A binder for this site on an Hpt domain protein faces a mixed chemical problem: the target's helices expose leucine, isoleucine and tryptophan close to acidic and basic side chains. Covering the greasy groups is generally favorable, but taking water away from their charged neighbors has a cost.

The target sequence was: MPPDSDIAANPVIDAVRIDDLRALLGDALDDILRTWLEDAPAGLAAARRAGQAGEPDALIKAIHGVKGSAGNVGAIELSEVSGVLERRLKRADPALDLDAELTRLDTCYTRAACHIRTLIRS

The starting minibinder, 94 residues long, was: SRKELIKMAIEVAKQMSDEQIDLLHELLHILDYDPENEEHKEILKEVVNDDEELLEKAEKLADFVYENDIDAYAVYVLLKGIGEYYRKKKAENQ

Folding the sequences together gives this model.
């Protein structure tokens, strides 16, 4: 029995959520997706600034925002990785390499952005 | 639920300007909107320029966000995107 054949990485995009959003919003979804693409980097930058300033509460709040907004647009990989980081920050995990984790979030955003651009119709 | 949030956001964002959406976000995020706070209720009336119909919709959304501990930034992204869509549609029809 292959032990690792069923390991599912989070998909970059939750296709069911996107379909549900399209059914509800029609063409307005495209503008929500464009707004998210434009604004999410500011949320990630705010997290990096808070980390550099040694402001853990501001950092946690910024990461919470990234998690929430990504979830709303179906960027489930970014949302889940952000959630894991948020929980580690709240417990003050001493093994946490913050720069590496924020770079990981940047990478997740890039993957999500590539996919989301293909979903915009107008 | 997410569907309920989005439906409320549509009703609000169709009628709000970008400036009103920014002010609503400040109330939800910076002031940490509380439906029991009369000052917050007064600020919300100012956001909507005392439009009673829009106020009812905005209160419904703000109360829902509070009751469900929904992230204010996530709401902002929805409102801005929906608002942009409707403003573009109006401009195209001029």
């Amino acid at each position: 029995m292959p032990p690792d054949s069923d390991i599912a990485a989070n998909p970059v995009i939750d296709a069911v959520r996107i379909d549900d959003l399209r059914a509800l919003l029609g063409d307005a979804l495209d503008d929500i997706l464009r707004t998210w693409l434009e604004d999410a980097p500011a949320g990630l930058a705010a997290a990096r600034r808070a980390g550099q300033a040694g402001e853990p509460d501001a950092l946690i709040k910024a990461i919470h925002g990234v998690k929430g907004s990504a979830g709303n647009v179906g960027a489930i990989e970014l949302s889940e990785v952000s959630g894991v980081l948020e929980r580690r920050l709240k417990r003050a995990d001493p093994a946490l390499d913050l720069d590496a984790e924020l770079t990981r979030l940047d990478t997740c955003y890039t993957r999500a952005a590539c996919h989301i651009r293909t979903l915009i119709r107008s | 639920s997410r569907k309920e949030l989005i439906k409320m956001a549509i009703e609000v964002a169709k009628q709000m300007s970008d400036e009103q959406i920014d002010l609503l976000h400040e109330l939800l995020h910076i002031l940490d909107y509380d439906p029991e706070n009369e000052e917050h209720k007064e600020i919300l009336k100012e956001v909507v320029n005392d439009d009673e119909e829009l106020l009812e919709k905005a209160e419904k959304l703000a109360d829902f966000v509070y009751e469900n501990d929904i992230d204010a930034y996530a709401v902002y992204v929805l409102l801005k995107g929906i608002g942009e869509y409707y403003r573009k549609k109006k401009a195209e029809n001029q």

All structures and rankings here were computed, and none reflects a measured affinity.

In the starting model, the binder's first helix lay against target Leu21, Leu24 and Leu25, while its fifth helix crossed target Ile32, Thr35 and Trp36. Each step mutated the best design so far and was compared with it.

Step 1 changed binder Tyr73 to Gly, and the design ranked far higher. The tyrosine, on the fifth helix, had rested against target Gly65 and Ser69 and hydrogen-bonded to the backbone of Asp39. Glycine made no steady contact, but binder Val77 now reached target Asp39. The ring had probably kept the helix from settling close to the target. Gly73 was carried forward.

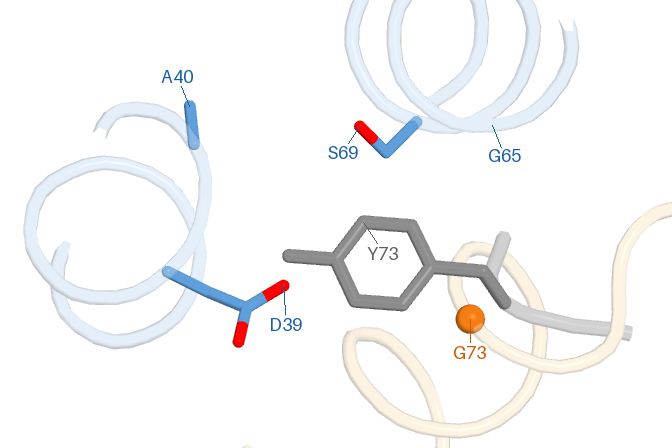
Binder Tyr73 to Gly, with the old side chain in gray, the new residue in orange, and target Asp39, Ala40, Gly65 and Ser69 in blue. In every panel, a dashed line is a polar contact in that particular model; a bond that most other predictions lack is treated as absent in the text.

Step 2 combined binder Asp71 to Asn with Tyr76 to Lys, and ranked higher. In the loop before the fifth helix, Asp71 had touched target His64 and Gly65; asparagine hydrogen-bonded to both the side chain and backbone of His64 and met Gly68. Binder Tyr76 had lacked a steady partner, whereas lysine formed a salt bridge with target Asp39. Among other shifts, binder Asp32 gained a salt bridge to target Lys61, and binder Ala74 lost its backbone hydrogen bond to target Asn72. Either mutation could explain the gain, and both were kept.

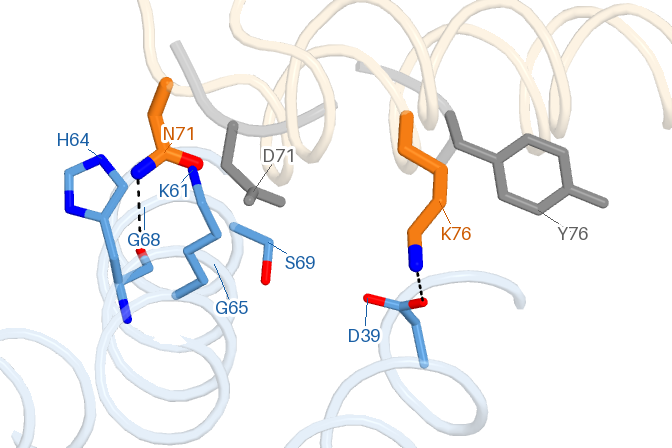
Binder Asp71 to Asn and Tyr76 to Lys, near target Asp39, Lys61, His64 and Gly68.

In step 3, binder Ile30 to Tyr and Val77 to Met together ranked far lower. On the second helix, Tyr30 leaned on target Lys61, which isoleucine had only grazed. Met77 kept valine's contacts with target Trp36 and Ser69 but traded Thr35 and Asp39 for Ile32, Asn72 and Val73. The longer side chain may have fitted poorly, though its effect could not be separated from the tyrosine's.

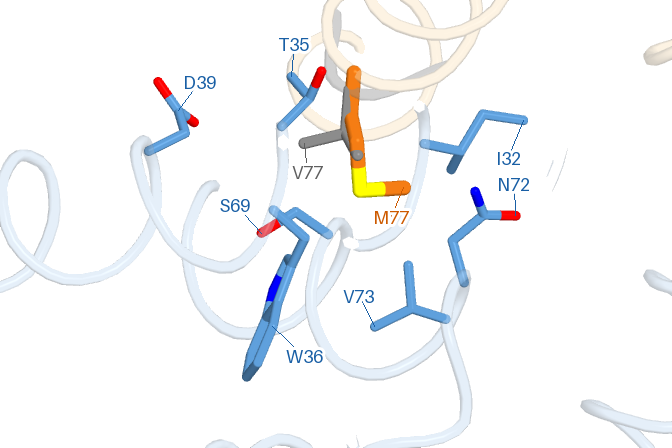
Binder Val77 to Met, among target Ile32, Thr35, Trp36, Asp39 and Ser69.

Binder Gly81 to Met and Lys88 to Tyr, in step 4, sent the design far down the ranking. Gly81 had sat just within reach of target Asp31, Ile32 and Thr35, and binder Lys88 had formed a salt bridge with Asp31. The variant could not be placed reliably on the target, so crowding at position 81 and loss of the charge pair were only possible explanations.

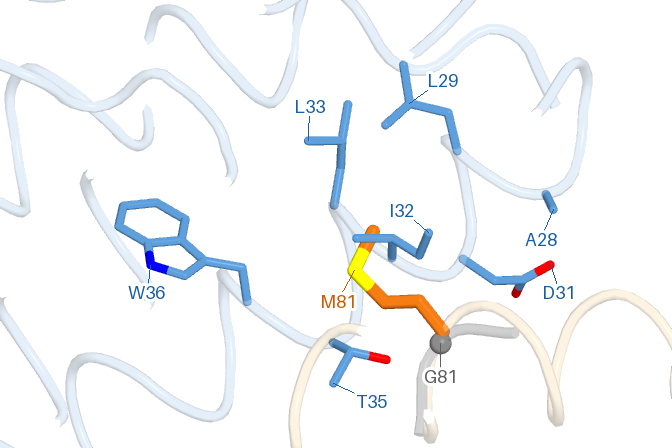
Binder Gly81 to Met, laid onto the earlier pose beside target Asp31, Ile32 and Thr35.

Step 5 paired binder Ala74 to Leu with Lys88 to Gly and ranked far lower. The small alanine had fitted against target Asn72, where leucine may have lacked room. Glycine removed the charge that had paired with target Asp31, and it also tends to loosen helices. No trustworthy complex emerged to show the new contacts.

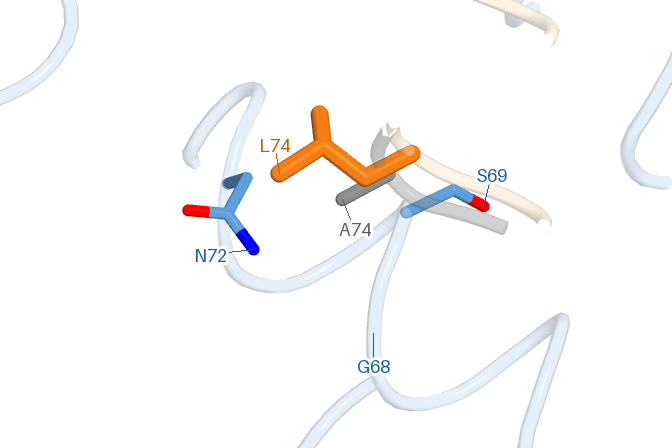
Binder Ala74 to Leu, facing target Gly68, Ser69 and Asn72.

With binder Asp32 to Gln and Tyr85 to Arg, step 6 ranked far lower. Asp32, in a loop, had paired with target Lys61, while the tyrosine had covered target Asp27, Ala28 and Asp31. Arginine might seem suited to those acids, but it gave up a broad aromatic face. The binder's position became uncertain, and the cause could not be read from contacts.

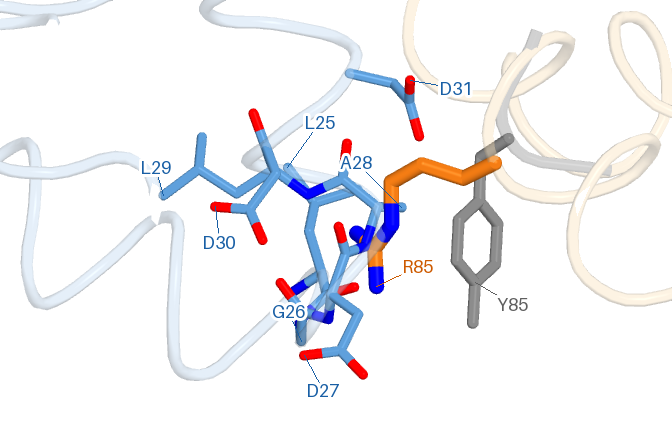
Binder Tyr85 to Arg, overlaid on the earlier pose near target Asp27, Ala28 and Asp31.

Step 7 changed binder Met8 to Leu and Gly73 back to Tyr; the result ranked far lower. Position 8 had no steady target contact with either residue. Tyrosine regained its hydrogen bond to the backbone of target Asp39, but binder Lys76 and Val77 both lost their contacts with that residue. As in step 1, bulk at position 73 appeared to cost more than the hydrogen bond repaid.

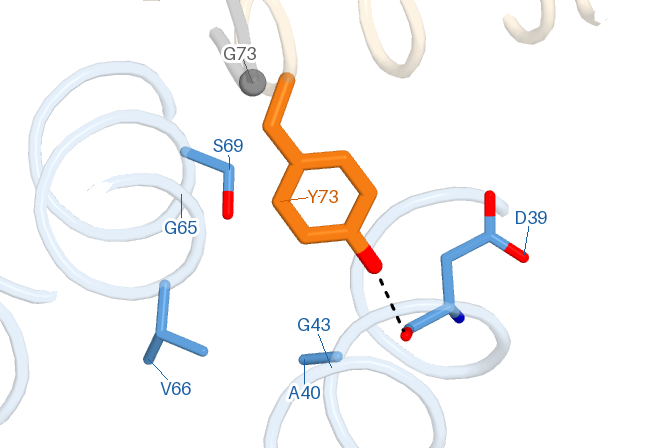
Binder Gly73 to Tyr, beside target Asp39, Gly65 and Ser69.

The single mutation of step 8, binder Lys76 to Glu, ranked far lower. It replaced the salt bridge to target Asp39 with two negative charges close together. Binder Lys80 took over the pairing with Asp39, but this apparently did not offset the repulsion, and binder Val77 lost touch with the same aspartate.

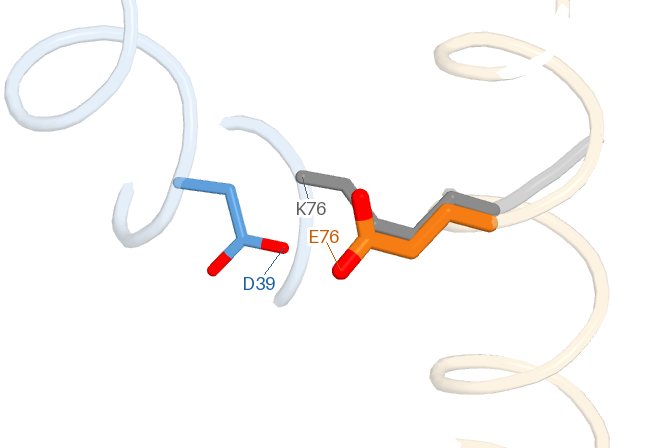
Binder Lys76 to Glu, opposite target Asp39.

Step 9 introduced binder Ile30 to Leu and Lys80 to Thr, and the rank fell sharply. Leucine brushed target Lys61 much as isoleucine had. Threonine sat more firmly against target Thr35 than lysine had, while binder Val77 slipped away from target Asp39. These modest changes did not explain so large a drop.

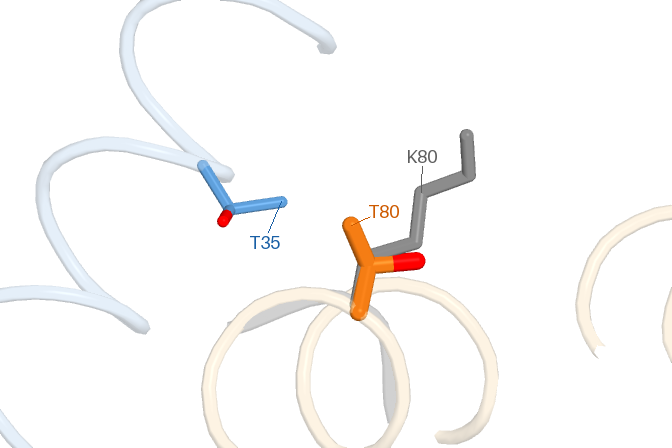
Binder Lys80 to Thr, next to target Thr35.

Changing binder Lys3 to Ser and Val77 to Trp in step 10 gave a far lower rank. Lys3, on the first helix, had lain against target Leu24, and the valine had nestled among target Thr35, Trp36, Asp39 and Ser69. The variant had no dependable bound arrangement. Together with step 3, this suggested limited room at position 77, although neither step tested it alone.

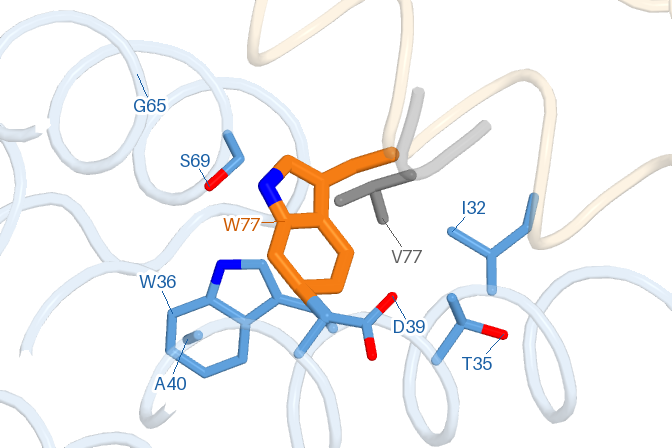
Binder Val77 to Trp, among target Thr35, Trp36, Asp39 and Ser69.

Step 11, binder Ile30 to Arg, left the rank about the same. Like isoleucine, arginine only skimmed target Lys61, so this position seemed peripheral enough to tolerate even a like charge. Ile30 stayed.

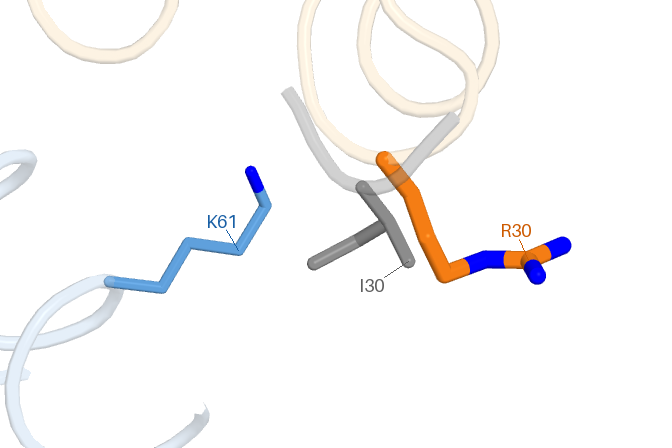
Binder Ile30 to Arg, near target Lys61.

In step 12, binder Gly81 to Tyr ranked far lower. Glycine had faced target Asp31, Ile32 and Thr35 with hardly any contact, and with tyrosine no convincing placement was found. The apparent gap was probably a close approach between helices, too narrow for a ring.

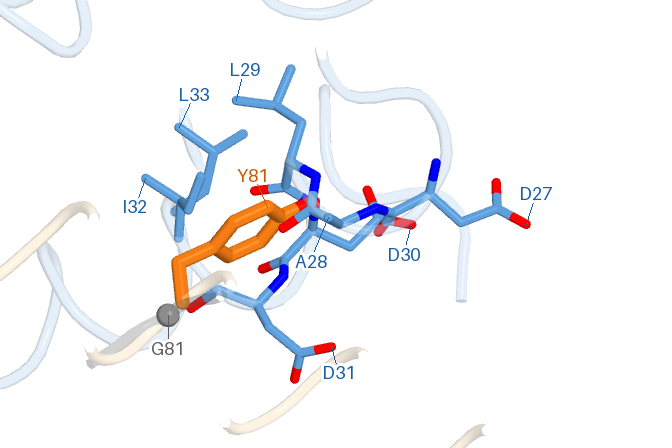
Binder Gly81 to Tyr, superimposed on the earlier pose by target Ala28, Asp31 and Ile32.

Step 13 reversed two binder charges, Arg2 to Glu and Glu84 to Arg, and ranked higher. Arg2 had hydrogen-bonded to target Asn72 but sat against the like charge of target Arg17; glutamate formed a salt bridge with Arg17 and touched Leu24. Binder Glu84 had lain against acidic target Asp31, whereas arginine paired with target Glu38 and hydrogen-bonded to Thr35. Better charge matching probably helped, though the share of each mutation was unknown. Both joined the best design so far.

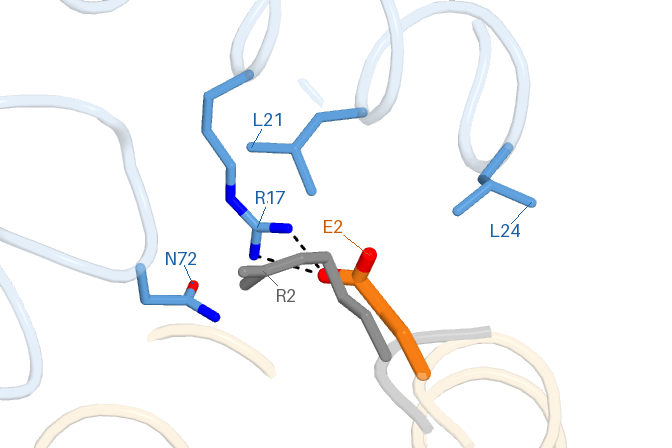
Binder Arg2 to Glu, with target Arg17, Leu21, Leu24 and Asn72.

Binder Ile82 to Leu, in step 14, ranked about level. Isoleucine had touched target Leu25 and Ile32, and leucine kept only Ile32. Either hydrophobic shape seemed adequate, and Ile82 was retained.

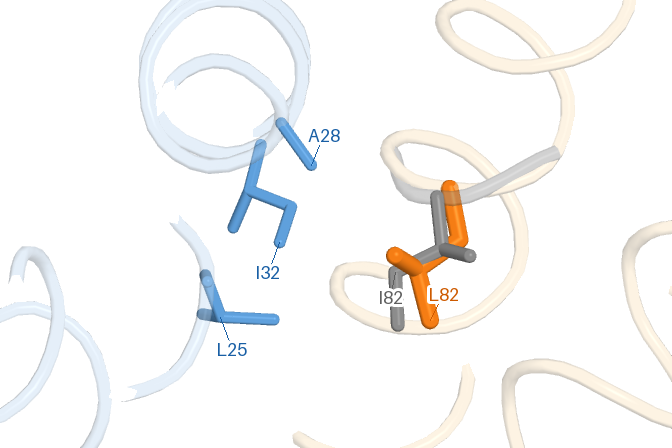
Binder Ile82 to Leu, beside target Leu25, Ala28 and Ile32.

When step 15 changed binder Ile6 to Lys, the design ranked lower. Lysine still lay against target Leu24 and Leu25, but it brought a positive charge near target Arg17, and binder Glu2 and Lys3 both lost contact with Leu24. A greasy patch bordered by arginine was probably a poor home for an amino group.

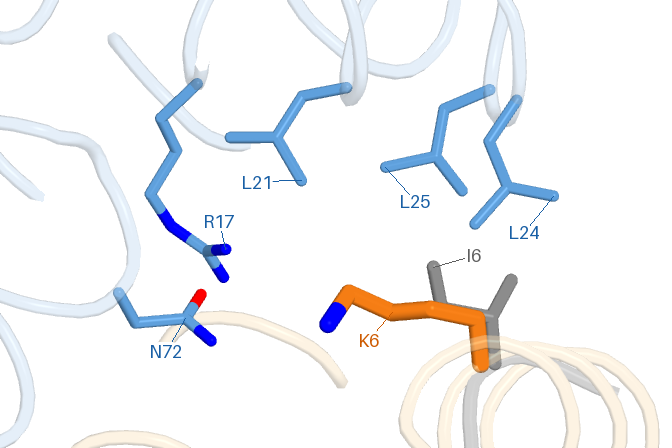
Binder Ile6 to Lys, facing target Arg17, Leu24 and Leu25.

Step 16 combined binder Asp32 to Gly with Ile82 to Leu, and the rank was essentially unchanged. Leucine again touched only target Ile32, while glycine gave up the salt bridge to target Lys61. That bridge therefore looked dispensable, which pointed toward Tyr85 to Arg as the likelier cause of the fall in step 6. Neither mutation was kept.

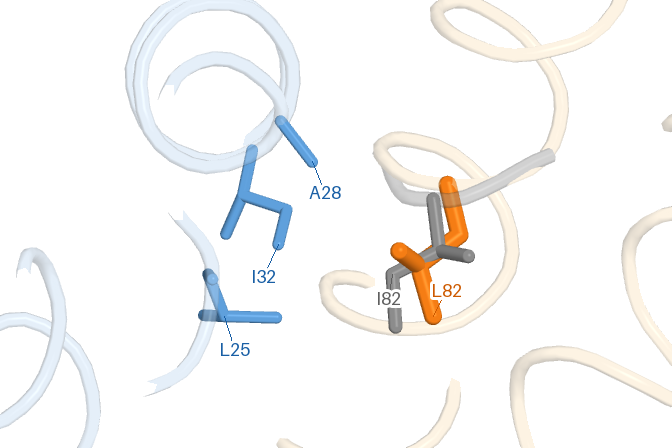
Binder Ile82 to Leu, with target Leu25, Ala28 and Ile32.

The best design overall came from step 13 and ranked far higher than the start. It carried Arg2 to Glu, Asp71 to Asn, Tyr73 to Gly, Tyr76 to Lys and Glu84 to Arg, and its interface was predicted with confidence.

Its sequence was: SEKELIKMAIEVAKQMSDEQIDLLHELLHILDYDPENEEHKEILKEVVNDDEELLEKAEKLADFVYENDINAGAVKVLLKGIGRYYRKKKAENQ

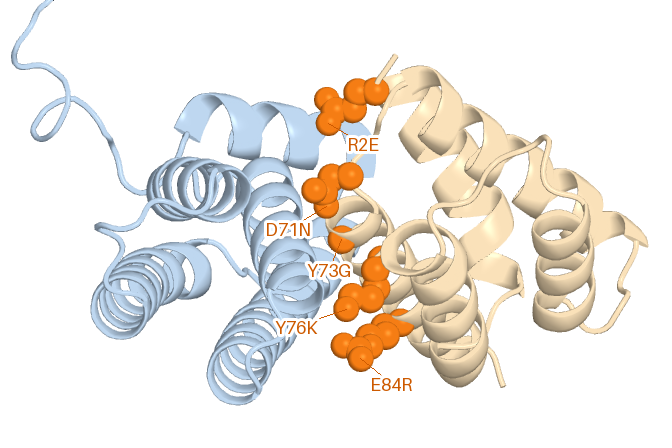
The final complex, with the target in pale blue, the binder in pale orange and the side chains that differ from the start as orange spheres.

The predictions favored a binder whose fifth helix lay close to the target, with glycine at positions 73 and 81 and, less certainly, compact residues at 74 and 77. Nonpolar contact came from binder Ile6 on target Leu24 and Leu25, binder Val77 on target Thr35 and Trp36, isoleucine or leucine at 82 on target Ile32, and binder Tyr85 over target Ala28.

Around that core, they favored complementary polar groups, most clearly binder Lys76 opposite target Asp39. Paired mutations also supported binder Glu2, Asn71 and Arg84 facing target Arg17, His64 and Glu38, respectively, and were consistent with keeping binder Lys88 beside target Asp31. Binder positions 30 and 32 tolerated some change. What the predictions disfavored was bulk at 73 or 81, negative charge at 76 and positive charge at 6.